The target is an IS110 family transposase from Bacillus cereus.

Target sequence: MRLFVAIDVSFEKLDVCFLDSHDTVLKEICLSNDVNGANAIKEDVLHFHQLYNYKKIVIGMESTSVYSFRPSMFLTEDKDLRALDVEVVVQNPKAIHRYKKLFEEDKTDKIDAFRIADFLRIGTNTHDTNGKPVSSLLHG

Starting minibinder: MKLSDKNFDMMIESLRDQIELAESEEEIIKLLRDYGRELASDKFYNSTEEQFIKFLEEVEEYKDLIDPEEVEEIKKEAIEKYKKNLKKRQ

The two are predicted to dock like this:
């Protein structure tokens, strides 16, 4: 079983969706875009992992603004998340934009976070059977 | 928390990549202003003085691409914020 965490980043806010590989939304939350918000994401990841013992955890966000460096650097460098082999992915804006166009209905930040999580889930599932996942969209 | 040189370099590379993709002078100005505000802030990471000076030098290189008065305003705003945040830490 896998956990996908999508973060829609703005200057002041992080809109976060926790989604499992069975399409269950575990949690949706809006957090401050600061150390407290990033730490809350870490704590929720550790909590859900302690409950469900995931085989893989992926945290994803878009690279459309400088403000994404706050959570991406914090979560990438966290030792507890590294010990769990958590993958932090910052998606190319062009790839995310094309994916969002396939879903015409909605413009809310909550829906955007869910679509990012679903995009990450689909990508990793197509590589599980034989492949090496290619999640190198963050090359900063 | 101190901003590592590796992460600073990644931020500068990201800025350069976004400027290359920008479709207008206004977009370039916004990118430079947003990065300046972020690198001057102390909400998450603290830029070293050396890193901040390197950012100001990066902004200066865009005088041929955008209005030089905007370059000076971007630098001035970032410097004022950086100094203000240094004082708060004392």
């Amino acid at each position: 079983m896998r956990l996908f965490v999508a973060i829609d980043v703005s200057f002041e806010k992080l809109d976060v969706c926790f989604l499992d590989s069975h399409d269950t939304v575990l949690k949706e939350i809006c957090l401050s875009n600061d150390v407290n918000g990033a730490n809350a994401i870490k704590e929720d990841v550790l909590h859900f992992h302690q409950l469900y013992n995931y085989k893989k955890i992926v945290i994803g966000m878009e690279s459309t603004s400088v403000y994404s460096f706050r959570p991406s650097m914090f979560l990438t460098e966290d030792k507890d998340l590294r010990a769990l082999d958590v993958e932090v992915v910052v998606q190319n804006p062009k790839a995310i934009h094309r994916y969002k166009k396939l879903f015409e209905e909605d413009k809310t930040d909550k829906i955007d976070a869910f679509r990012i999580a679903d995009f990450l889930r689909i990508g990793t599932n197509t590589h599980d059977t034989n492949g090496k996942p290619v999640s190198s969209l963050l090359h900063g | 928390m101190k901003l590592s040189d590796k992460n600073f370099d990644m931020m500068i590379e990201s800025l350069r990549d976004q400027i290359e993709l920008a479709e207008s002078e206004e977009e370039i100005i916004k990118l430079l202003r947003d990065y300046g505000r972020e690198l001057a802030s102390d909400k998450f990471y603290n830029s070293t003085e050396e890193q901040f000076i390197k950012f100001l030098e990066e902004v200066e290189e865009y005088k041929d691409l955008i209005d030089p008065e905007e370059v000076e305003e971007i630098k001035k705003e970032a410097i004022e914020k950086y100094k203000k945040n240094l004082k708060k830490r004392q």

All structures and binding effects here are computed, and none has been checked by experiment.

For F44R, the model expects binding to fall sharply. In the starting design, the first incumbent, F44 sits in a binder loop and rests against the target's D34, V35, A38, R70 and F74. With arginine there, the binder cannot be placed reliably. A positive charge plausibly suits neither this partly greasy patch nor the neighboring R70.

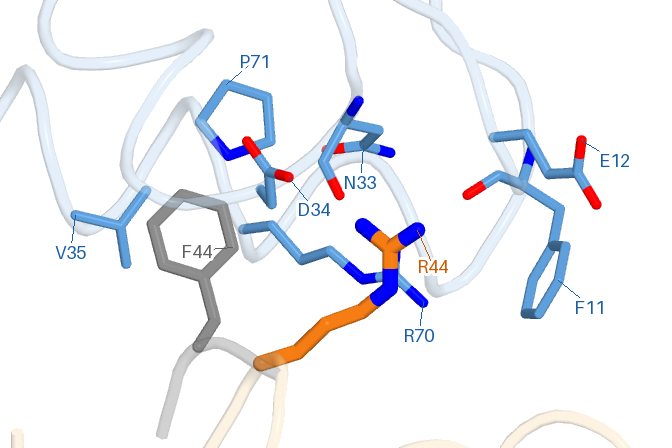
F44R laid onto the earlier pose near target D34, V35 and R70, with the old side chain gray, the new one orange and target residues blue. In every panel, a dashed line is a polar contact in that particular model; only those that persist from model to model count as bonds in the text.

With M10Q and D34I together, predicted binding deteriorates versus the incumbent. Binder position 10, in helix 1, only grazes target F69 as either residue. In helix 2, isoleucine turns the binder aspartate's faint contact with target V66 and Y67 into real packing. That extra contact doesn't explain the loss, and this variant alone can't say which replacement is responsible.

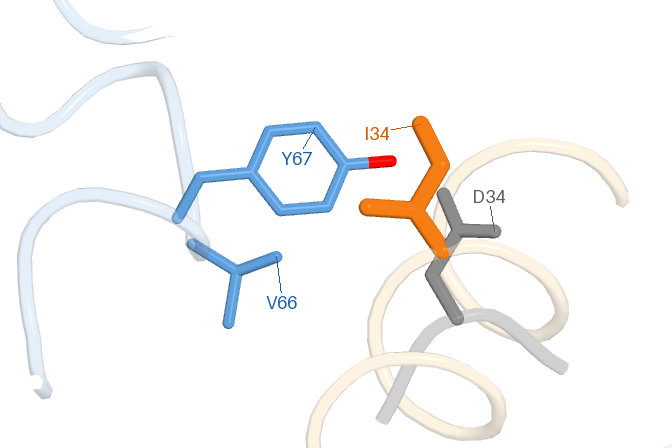
D34I beside target V66 and Y67.

Carrying E38Q, the binder forms a modeled interaction far weaker than the incumbent's. E38, in helix 2, lies against target V66 and R70 and makes a salt bridge with that arginine. Glutamine keeps nearly the same shape but drops the charge, and no dependable binding pose emerges. The natural inference is that the charge pairing matters a great deal.

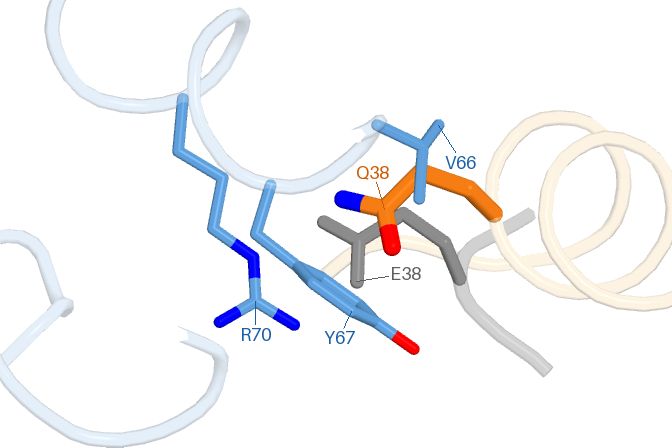
E38Q with target V66, Y67 and R70.

Relative to the incumbent, Q18T seems to leave predicted complex formation about the same. Q18, in helix 1, only brushes target T64, and the shorter threonine makes no lasting contact, so there is apparently little to lose. Elsewhere, binder D34 gains a hydrogen bond to target Y67, while binder M11 loses touch with target M73. The incumbent stays.

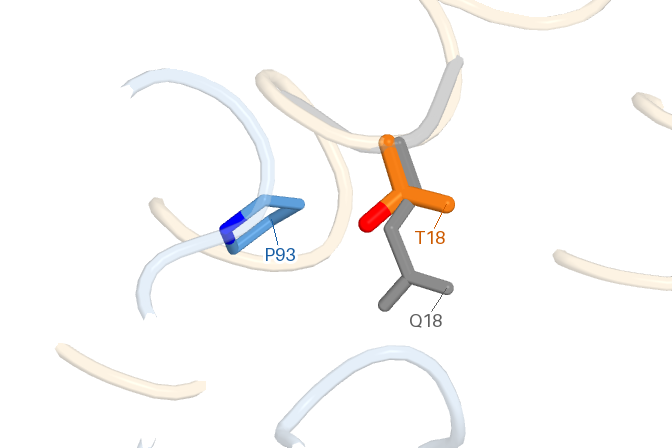
Q18T near target P93, with the old binder laid onto the new pose.

Per the model, F44Y probably impairs recognition of the target. Tyrosine keeps the phenylalanine's contacts, adds target N33 and P71, and hydrogen bonds to N33 and the backbone of target D34. The binder's own D34 also bonds to target Y67. These gains don't account for the result, though one possibility is that tucking in a hydroxyl costs more than its bonds repay.

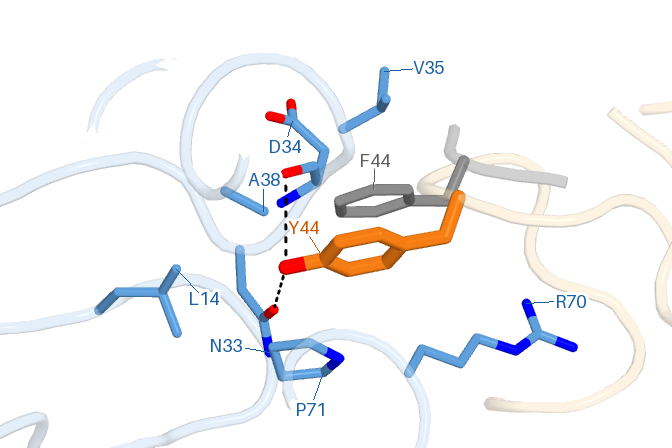
F44Y among target N33, D34, V35, A38, R70 and P71.

For D34I alone, the model expects binding to fall. As before, isoleucine settles against target V66 and Y67, which the aspartate hardly reaches. This replacement is therefore unfavorable without any help from M10Q. It gives up a polar group that can hydrogen bond to Y67, as seen in the Q18T and F44Y variants, and that may be worth more than the packing.

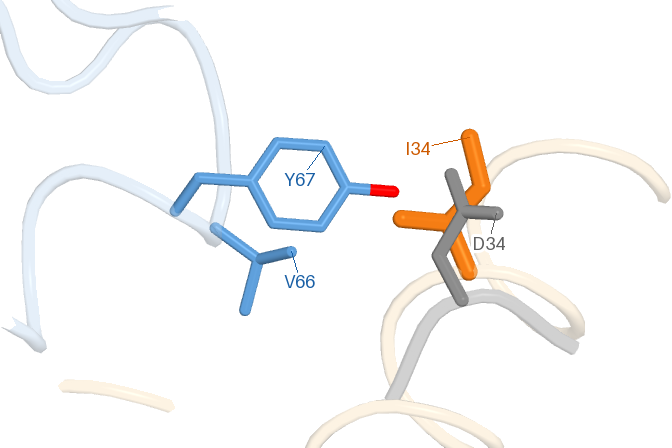
D34I as a single replacement, next to target V66 and Y67.

With D34M, predicted binding deteriorates versus the incumbent. Methionine also makes closer contact with target V66 and Y67 than aspartate does. Since a flexible, unbranched side chain fares poorly too, isoleucine's shape is unlikely to be the whole problem. The loss of the carboxylate is the more likely common cause.

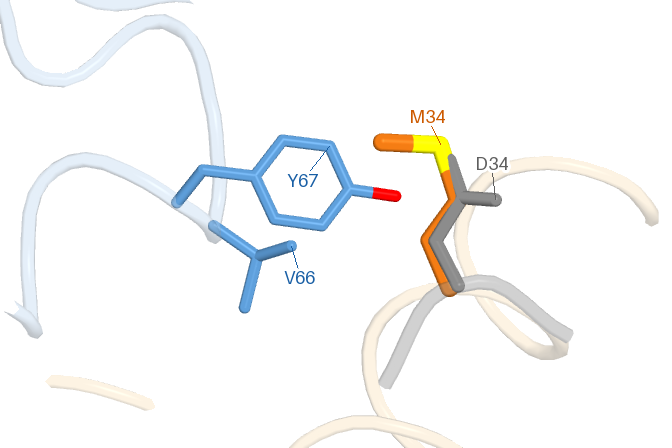
D34M alongside target V66 and Y67.

Carrying E38P, the binder has a much weaker computed interaction than the incumbent. The model finds no trustworthy arrangement for the complex. Proline cannot replace the glutamate's salt bridge to target R70, and it may also distort helix 2. Given the E38Q result, the missing charge could be explanation enough.

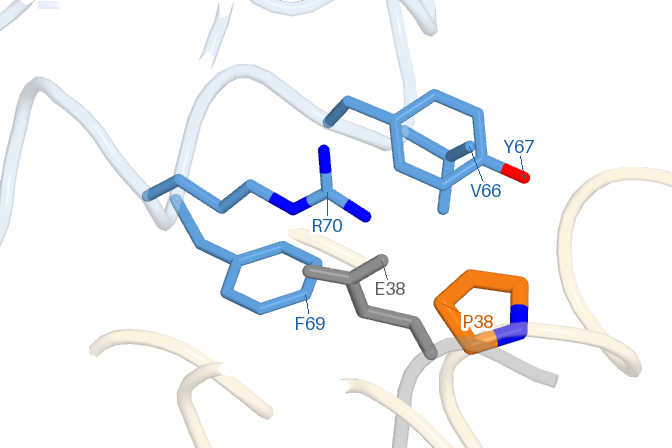
E38P near target V66, Y67, F69 and R70.

Relative to the incumbent, E13I with E38Y seems to strongly disfavor complex formation in the model. E13, in helix 1, has no persistent target contact to begin with, whereas E38 holds target R70. The variant's pose is too uncertain to read new contacts from. Losing the salt bridge fits the other replacements at 38, although E13I could contribute.

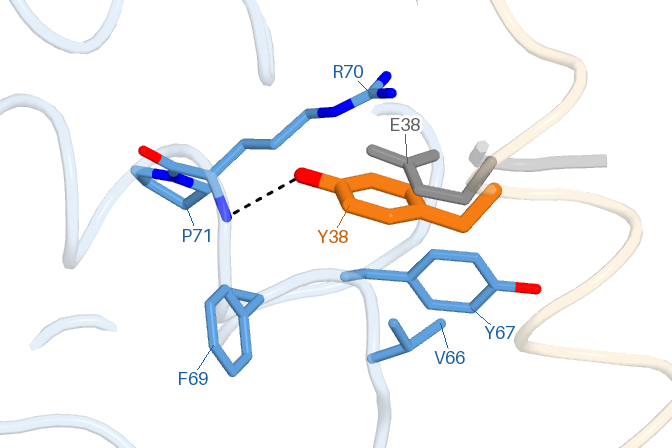
E38Y with target V66, Y67, F69, R70 and P71.

Per the model, M11F probably impairs recognition. M11, in helix 1, lies across target F69 and M73. Phenylalanine keeps F69 but trades M73 for V66. Both side chains are hydrophobic, so the difference may be one of fit, with a flexible methionine following this surface better than a rigid ring. The starting design remains the incumbent.

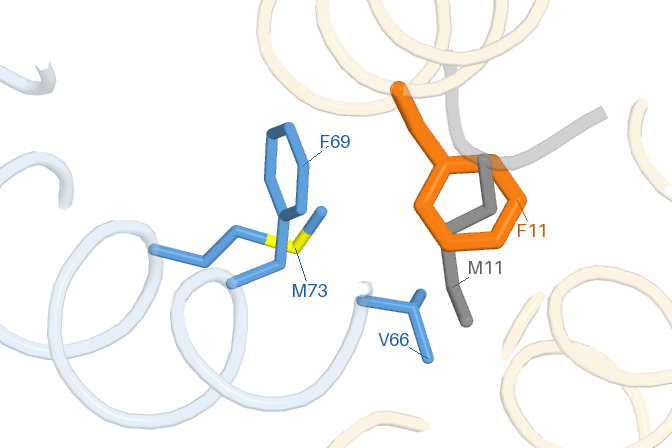
M11F against target V66, F69 and M73.

For S14N with Q18L, the model expects binding to rise. Both are in helix 1. Serine 14 touches only target F69, while asparagine keeps that contact and reaches target S63, hydrogen bonding to its side chain and backbone. Leucine 18 nestles against target T64 and P93, where glutamine only skimmed T64. Binder D34 also bonds to target Y67.

Some contacts go: binder N7 loses its hydrogen bond to target E77, E38 its packing against R70, and F44 its contact with V35. Polar partners for S63 and a nonpolar neighbor for P93 plausibly outweigh these, but the credit can't be divided between the replacements. Both are carried forward in the new incumbent.

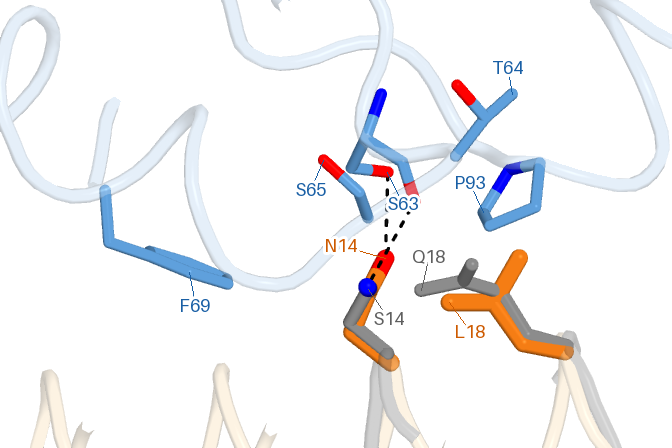
S14N and Q18L near target S63, T64, F69 and P93, with the old binder laid onto the new pose.

With F44P, predicted binding holds roughly steady versus the new incumbent. In this background F44 contacts target D34 and R70, and proline keeps only R70. Binder E38 regains its packing against R70 and loses contact with target Y67. An aromatic ring at 44 thus appears dispensable here, perhaps because proline is nonpolar and suits the loop. The incumbent keeps F44.

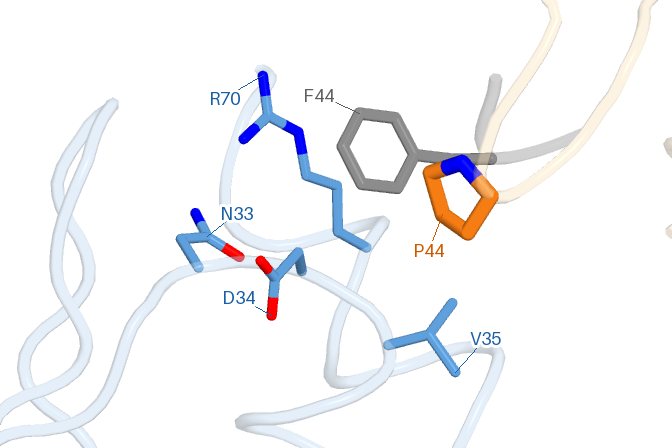
F44P beside target N33, D34, V35 and R70.

Carrying N7W, the binder forms a modeled interaction stronger than the incumbent's. N7, in helix 1, contacts only target M73. Tryptophan spreads over target F69, S72, M73 and T76 and hydrogen bonds to E77. The indole seems well suited to this spot, offering a broad nonpolar face for the helix surface and an NH for the glutamate. In the binder's loop, F44 picks up target V35 and F74, and Y45 picks up R70. N7W joins S14N and Q18L in the incumbent.

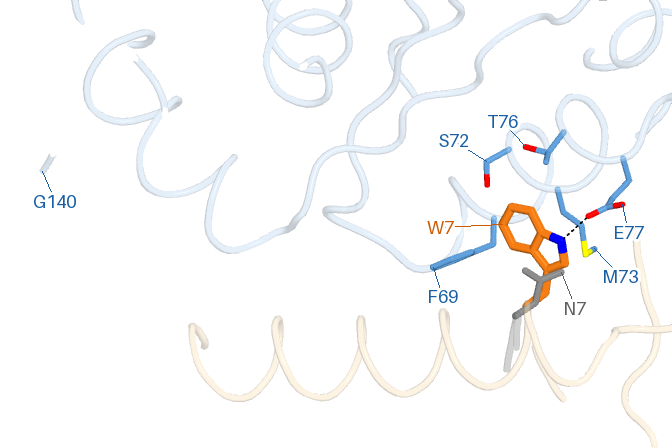
N7W with target F69, S72, M73, T76 and E77.

Relative to the incumbent, D34I with Y45D seems to disfavor complex formation in the prediction. Isoleucine still touches target Y67 but cannot keep the aspartate's hydrogen bond to it. In the loop, Y45 rests on target R70 and M73, whereas aspartate makes only a backbone hydrogen bond to R70.

The binder also shifts. Its M1, R37 and E38 make new contacts with target F74, F11 and R70 respectively, but N14 loses its hydrogen bonds to target S63, and D17 its salt bridge with target K94. D34I was already unfavorable in the starting design, so the share due to Y45D is unclear.

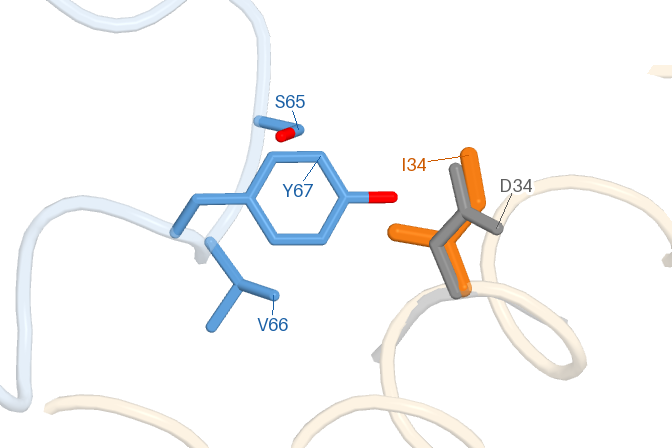
D34I near target S65, V66 and Y67.

Per the model, S41Q with D42N probably leaves recognition intact. Neither loop position has a stable target contact beforehand. Afterward Q41 still has none, and N42 just brushes target R70. Binder K6 gains a hydrogen bond to the backbone of target T129 and F44 reaches N33, while Y45 loses R70. Mild polar changes at the rim appear to matter little, and neither is kept.

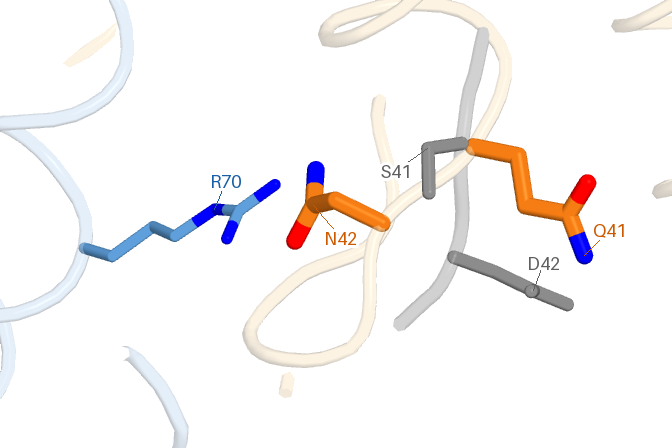
S41Q and D42N near target R70, with the old binder laid onto the new pose.

For E20F with F44L, the model expects binding to fall steeply. E20, in helix 1, makes a salt bridge with target K94, while phenylalanine there finds no steady partner. Binder D17 loses its bridge to K94 too. Leucine 44 keeps target V35 and R70 but not D34 or F74, and binder K43 comes to rest against R70. Since F44P was tolerated earlier, I suspect the lost charge pairs, but nothing isolates either replacement.

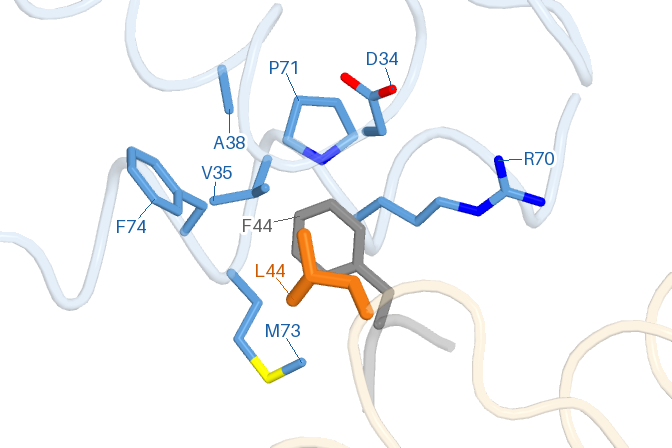
F44L among target D34, V35, R70, M73 and F74.

With M11W and Y45R, predicted binding deteriorates versus the incumbent. Tryptophan 11 contacts target V66 and M73 as well as the F69 that methionine touches. Arginine 45 keeps target M73 and forms a salt bridge with E77, but gives up the tyrosine's contact with R70. Binder M1 also loses M73. A poorly fitting ring at 11 would echo M11F, and a positive charge near R70 could hurt, but the contacts don't settle it.

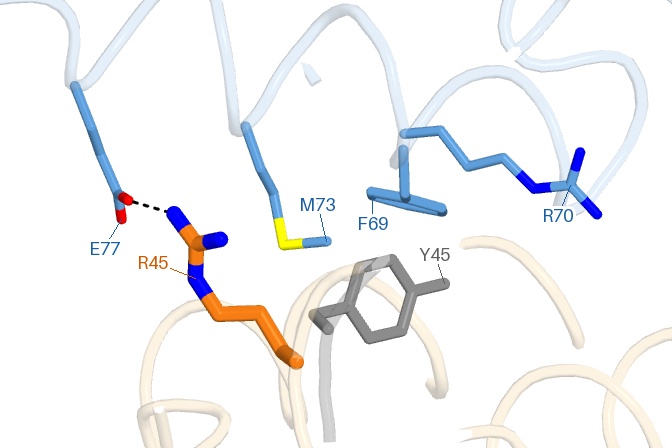
Y45R with target F69, R70, M73 and E77.

The best design overall carries N7W, S14N and Q18L. It is predicted to bind far better than the starting design, and its interface is modeled with confidence.

Final minibinder: MKLSDKWFDMMIENLRDLIELAESEEEIIKLLRDYGRELASDKFYNSTEEQFIKFLEEVEEYKDLIDPEEVEEIKKEAIEKYKKNLKKRQ

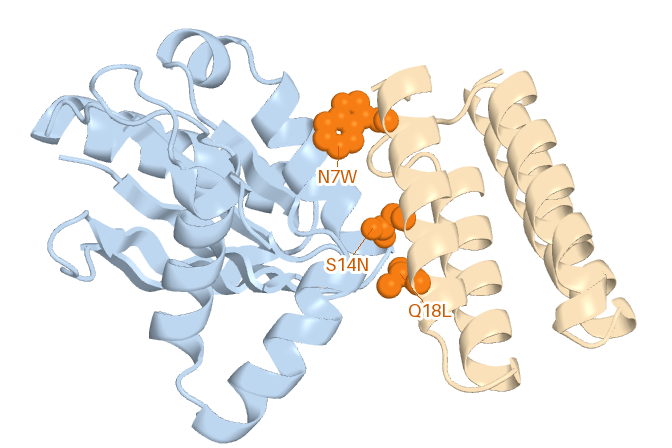
The whole final complex, with the target pale blue, the binder pale orange and side chains that differ from the start as orange spheres.

The predictions favor a binder that covers the target's nonpolar surface around V66, F69 and M73 and pairs with the polar groups on either side. In helix 1, that means tryptophan at 7 to span F69 through T76 and bond to E77, and methionine at 11 against F69. It also means asparagine at 14 for S63 together with leucine at 18 for T64 and P93. Binder D17 and E20 supply negative charge for target K94, with L21 lying against P93 and K94.

In helix 2, the clearest preference is for glutamate at 38, opposite target R70. Aspartate at 34 serves target Y67, and Y35 covers V66. In the loop, the predictions favor phenylalanine at 44, with proline tolerated, and keeping tyrosine at 45 against R70 and M73.

They disfavor removing the charge at 38, placing hydrophobic residues at 34, using arginine or tyrosine at 44, and putting aromatic rings at 11. Losing the acids that face K94 also looks risky. Extra contact alone is a poor guide on this target, since several variants touch more of it and are still predicted to bind less well.